# Designing a minibinder for a DUF4258 protein

The target is a DUF4258 domain-containing protein from Actinomycetes, possibly just one domain of it. The binding site is a largely hydrophobic patch of strands, bordered by a polar helix and several loops.

Target sequence: MYEITTDEQSRQQIDALPADALAPFTEARAVLELVPWNGAPYHRNRPESPMRALTFGPNREGDIVYLVLEDRRRVDILVVLWLA

Starting binder, 93 residues: SPRDRRIRRTVRRAVRKLRGYKRIAEGLRDGSPSDAEVDDVVAFIDLLITPLRKIGRVAIAHGVEDISLIARDFVRKILDLVRGLIRRKAARQ

Folding the sequences together gives this model.
Amino acid sequence: MYEITTDEQSRQQIDALPADALAPFTEARAVLELVPWNGAPYHRNRPESPMRALTFGPNREGDIVYLVLEDRRRVDILVVLWLA
Amino acid sequence: SPRDRRIRRTVRRAVRKLRGYKRIAEGLRDGSPSDAEVDDVVAFIDLLITPLRKIGRVAIAHGVEDISLIARDFVRKILDLVRGLIRRKAARQ
């Protein structure tokens, strides 16, 4: 499993998530812990980029932008957005 | 470096598009109570600029080649919000 970290900004974004976003965010966090390289809408020529995005929520309301630090088995959450 | 300049250019271009959508949203105000929806969208666009610049800085610090897809996703989400706002305002006449 990868360790999940936040900074002050991303923690505040997570704390501000509405109730409807909490279960979808918990599911997205589990994806980042287990298979962070699977997350991201990306196109060709970027499959190995460590900066990725994961869309979440039943209507794709949410995005997490994160950085994978593979040598430390860590995911740094940079930005969490929920647009509903 | 050419990579760093590409990242900075991507951020600048995305910010410029967000500011354009902000102006479009501001133009939808008509003095009715539904202007609260416009105010929410405008405030959200203003709040996205700092995260987008953070993404650029972190990408440069970690040698990331390109953030154009991430930046495009941010801009697309704002476009969808503004399009929805336009539809709701039009429905109220």

The binder meets this patch with helices 2 and 3 and the loop between them. All structures and outcomes here are computed predictions, not experimental measurements. Each variant adds one substitution to the baseline, the best design so far, and is compared with it. Residues belong to the binder unless marked as the target's.

## The two ends of the interface

Q: True or false: L48G strengthens predicted binding to the target?

A: False; predicted binding gets far weaker. L48, in helix 2, rests against target L81, whereas the glycine variant cannot be placed reliably on the target. Glycine removes the hydrophobic side chain and may also loosen the helix.

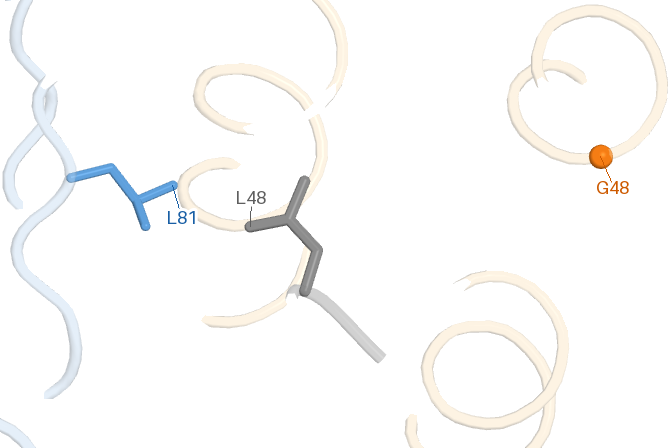
L48G laid onto the baseline pose, with the old side chain in gray, the new residue in orange and target L81 in blue. The close-ups each come from a single predicted structure, whose polar contacts are dashed; the text follows the consensus of the predictions, so the two can differ.

Q: Is the binder expected to bind better with L69Y?

A: No, far worse. L69, early in helix 3, touches target Y42 and H43. With tyrosine, no dependable complex emerges, perhaps because the large ring does not fit beside that target loop.

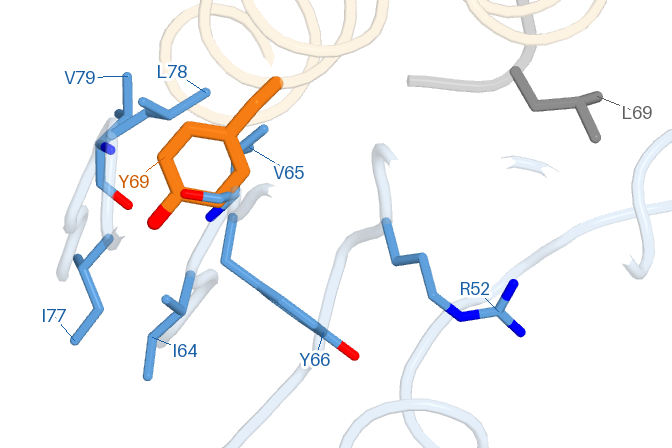
L69Y laid onto the baseline pose, with target R52, V65, Y66 and V79.

Q: Is the L69P variant modelled as a stronger binder than the baseline, or a weaker one?

A: A stronger one, and L69P is carried forward. Proline only grazes target Y42 and loses target H43, so the contacts do not explain the gain. Its compact, rigid ring may suit the beginning of the helix.

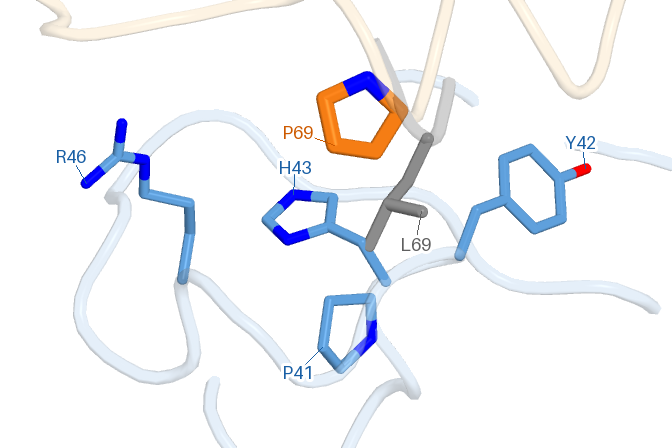
L69P with target P41, Y42, H43 and R46.

## Helix 2 across the target's strands

Q: Is predicted binding gained or reduced with K54R?

A: Greatly reduced. K54 forms a salt bridge with target D7 and lies against target L78, hydrogen-bonding to its backbone. Arginine keeps the charge, yet the binder's placement becomes uncertain, suggesting that the shape of lysine's small charged tip matters too.

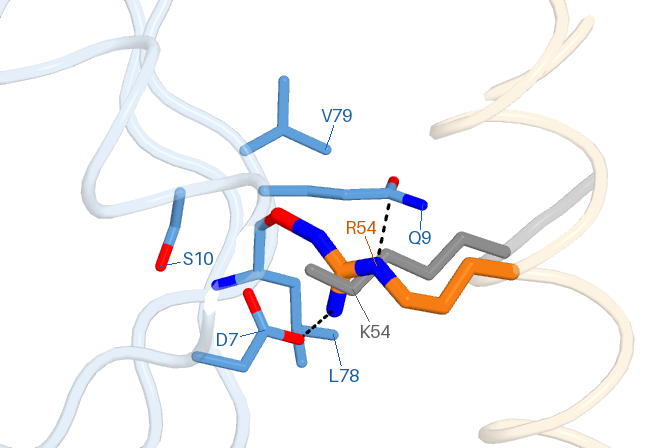
K54R with target D7, Q9, S10 and L78.

Q: True or false: I55F improves computed binding?

A: False; computed binding falls sharply. I55 nestles among target M51, V65 and V79, while the variant has no trustworthy bound structure. Phenylalanine is hydrophobic too, but probably too bulky for this space.

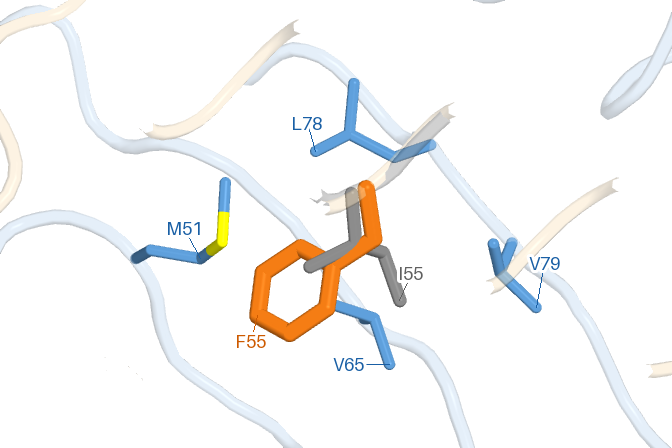
I55F laid onto the baseline pose, with target M51, V65 and V79.

Q: Does the model have the binder binding better with H62L?

A: No, much worse. H62 leans on target L67, a seemingly suitable partner for leucine, yet the variant cannot be positioned with confidence. That contact leaves the result unexplained, though histidine's flat shape or polarity may matter.

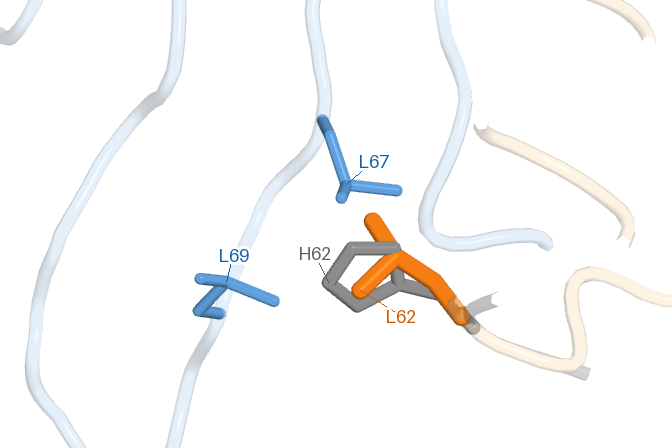
H62L laid onto the baseline pose, with target L67 and L69.

Q: Which better describes the A59M variant: a stronger predicted binder than the baseline, or a weaker one?

A: A far weaker one. A59 sits against target M51, and with methionine the complex is no longer well defined. The longer side chain likely holds helix 2 away from a surface that alanine lets it approach.

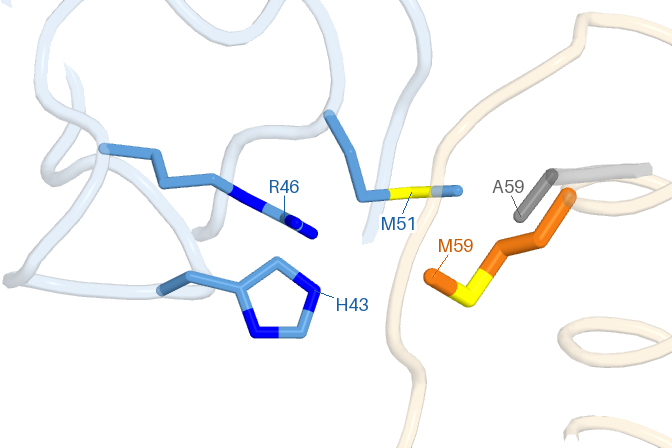
A59M with target H43, R46 and M51.

Q: Is modelled binding gained or reduced with P51S?

A: Gained, by a large margin, so P51S joins L69P in the baseline. Serine keeps proline's contact with target V79 and adds a hydrogen bond to target Q13. Elsewhere, L47 now meets target Q13 and L81, and E65 reaches target R46, while I70 and F74 lose touch with target V65. The gain plausibly reflects both the new hydrogen bond and the removal of a proline from mid-helix, where it interrupts backbone hydrogen bonding.

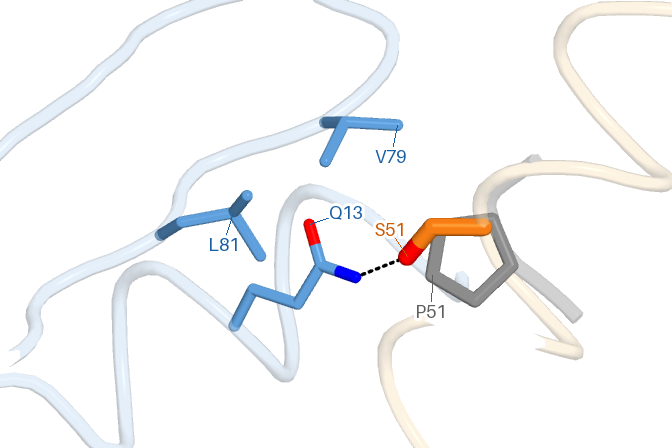
P51S with target Q13, V79 and L81.

## The connecting loop and the start of helix 3

Q: True or false: I70V is expected to strengthen binding?

A: False; expected binding gets much weaker. I70 contacts target Y42 and M51, but valine reaches only the tyrosine, and D66 loses its hydrogen bond to target H43. One carbon shorter, valine may underfill the space and shift the neighbouring loop.

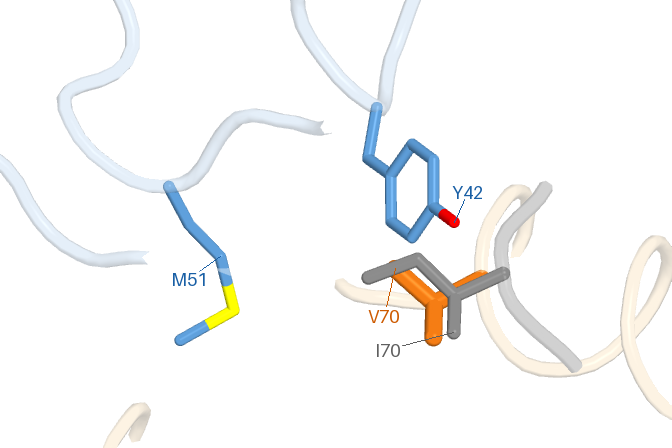
I70V with target Y42 and M51.

Q: Is the binder predicted to bind better with E65D?

A: No, worse. E65, in the loop, lies along target R46, which aspartate scarcely reaches. P69 gains a contact with target H43, but that apparently does not offset the shorter reach of an equally charged side chain.

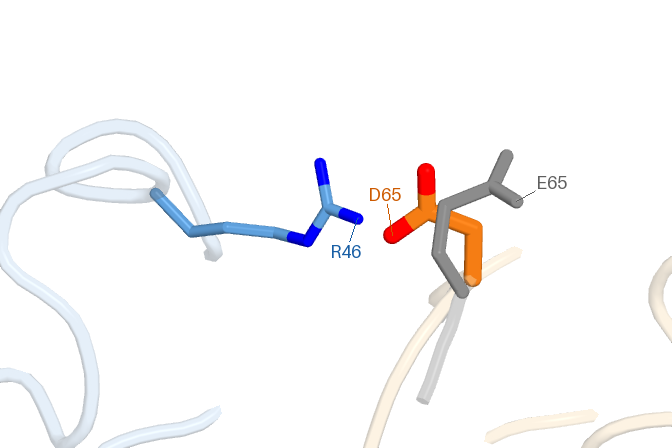
E65D with target R46.

## Helix 2 near the target's termini

Q: Is the K54L variant computed to be a stronger binder than the baseline, or a weaker one?

A: A much weaker one, with no reliable placement. Leucine can form neither lysine's salt bridge to target D7 nor its hydrogen bond to the backbone of target L78. Together with K54R, this suggests that both charge and geometry count here.

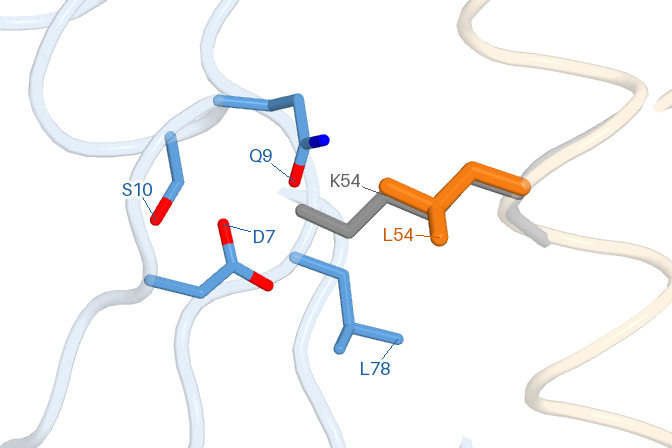
K54L laid onto the baseline pose, with target D7, Q9 and L78.

Q: Is expected binding gained or reduced with L47F?

A: Sharply reduced. L47 spans target Q13 and L81, whereas phenylalanine touches only the glutamine. K77 picks up target L81, but S51 loses its hydrogen bond to target Q13, so the ring probably disturbs this polar edge.

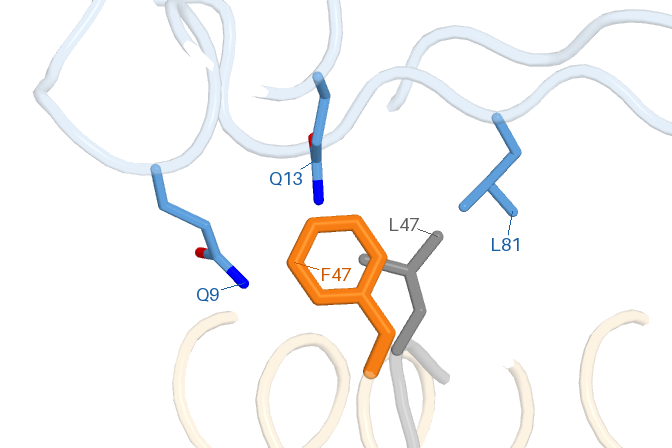
L47F with target Q9, Q13 and L81.

Q: True or false: F44K strengthens modelled binding?

A: True, modelled binding improves, and F44K enters the baseline. Lysine preserves phenylalanine's contact with target L83 and adds a hydrogen bond to the backbone of target A84. Meanwhile, K77 replaces binder L81 against target L83. Lysine seems to suit this end of the target chain by combining a hydrocarbon stem with a polar tip.

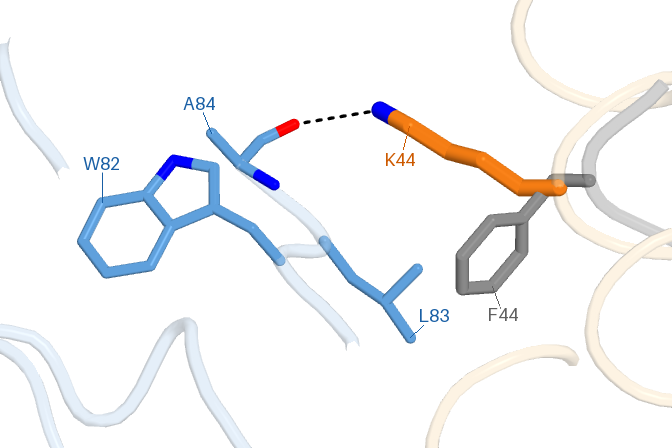
F44K with target W82, L83 and A84.

## The hydrophobic centre and its rim

Q: Is the binder computed to bind better with I70L?

A: No, about the same, so the baseline keeps I70, which now contacts target Y42, M51 and V65. Leucine retains all but the methionine. F74 gains target D63, while L48 loses target L81 and V64 loses target M51. Since valine and leucine at position 70 both forfeit target M51, side-chain volume may matter more than that contact.

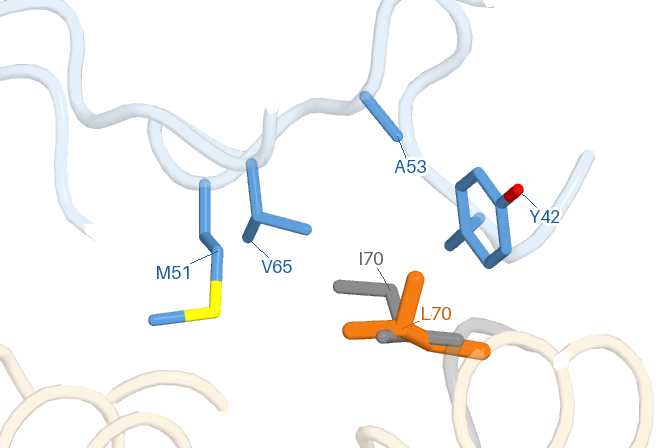
I70L with target Y42, M51, A53 and V65.

Q: Which better describes the I55Y variant: a stronger predicted binder than the baseline, or a weaker one?

A: A far weaker one. The fit of I55 among target M51, V65 and V79 gives way to an uncertain complex. As with I55F, the ring is probably too large, and tyrosine would also bring a hydroxyl into nonpolar surroundings.

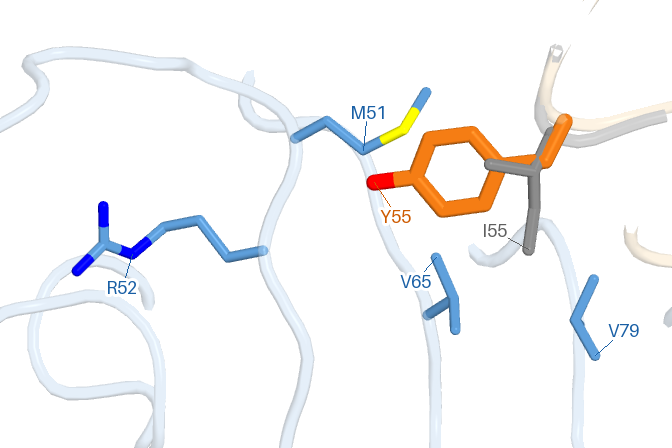
I55Y laid onto the baseline pose, with target M51, V65 and V79.

Q: Is computed binding gained or reduced with F74I?

A: Reduced. F74, in helix 3, bridges target V65 and L81. Isoleucine makes no consistent contact with the target, and L47 also loses target L81. This position appears to need the ring's reach.

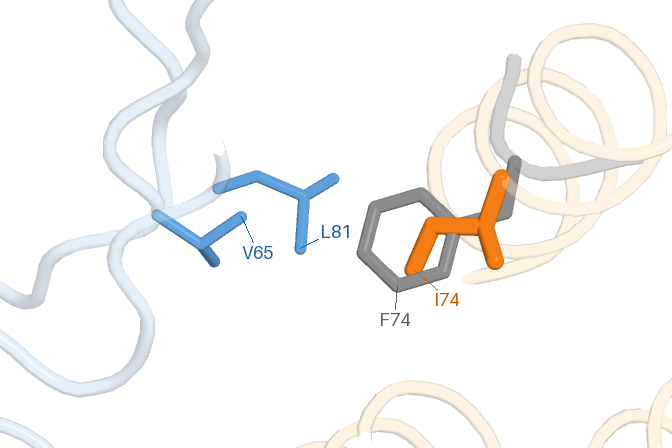
F74I with target V65 and L81.

Q: True or false: L47D strengthens predicted binding?

A: False; predicted binding is essentially unchanged, and L47 stays. Aspartate trades leucine's packing against target Q13 and L81 for a hydrogen bond to that glutamine. L48 loses target L81 and V64 loses target M51, but F74 meets target D63, binder L81 meets target L83, and K77 hydrogen-bonds to the backbone of target R60. These shifts may cancel out. Unlike phenylalanine, aspartate spares the bond between S51 and target Q13.

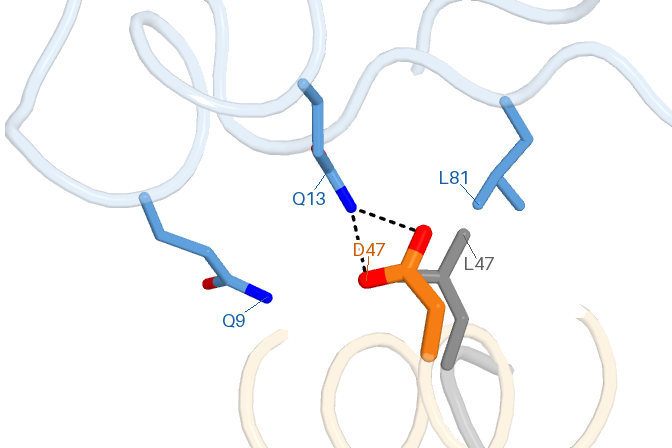
L47D with target Q9, Q13 and L81.

## The whole interface

The best design overall is F44K/P51S/L69P, predicted to bind far better than the start, with a confidently modelled interface.

Final sequence: SPRDRRIRRTVRRAVRKLRGYKRIAEGLRDGSPSDAEVDDVVAKIDLLITSLRKIGRVAIAHGVEDISPIARDFVRKILDLVRGLIRRKAARQ

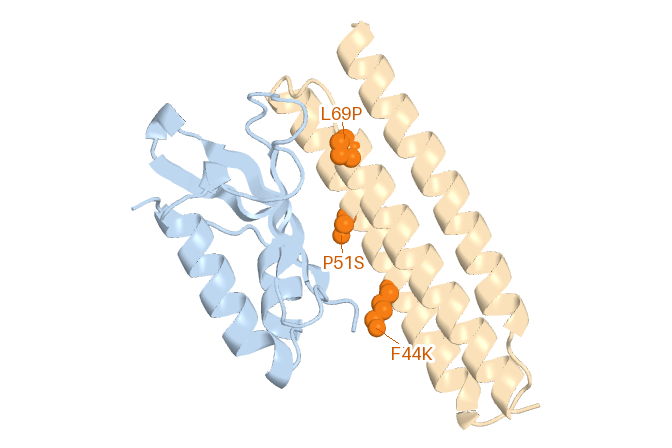
The final complex, with the target in pale blue, the binder in pale orange and the F44K/P51S/L69P side chains as orange spheres.

The predictions favor a closely fitted hydrophobic centre over target M51, V65, V79 and L81: leucine at binder position 48, isoleucine at 55, small alanine at 59, isoleucine or leucine at 70, and phenylalanine at 74.

Around it, they favor precise polar links: K54 to target D7 and the backbone of target L78, S51 to target Q13, and K44 to the backbone of target A84. They also prefer H62, E65 and P69 in and around the loop, while position 47 accepts leucine or aspartate.

They argue against aromatic rings at 47, 55 and 69, a long side chain at 59, smaller residues at 48, 65, 70 and 74, proline at 51, and leucine at 54 or 62. Even arginine is a poor predicted substitute for K54.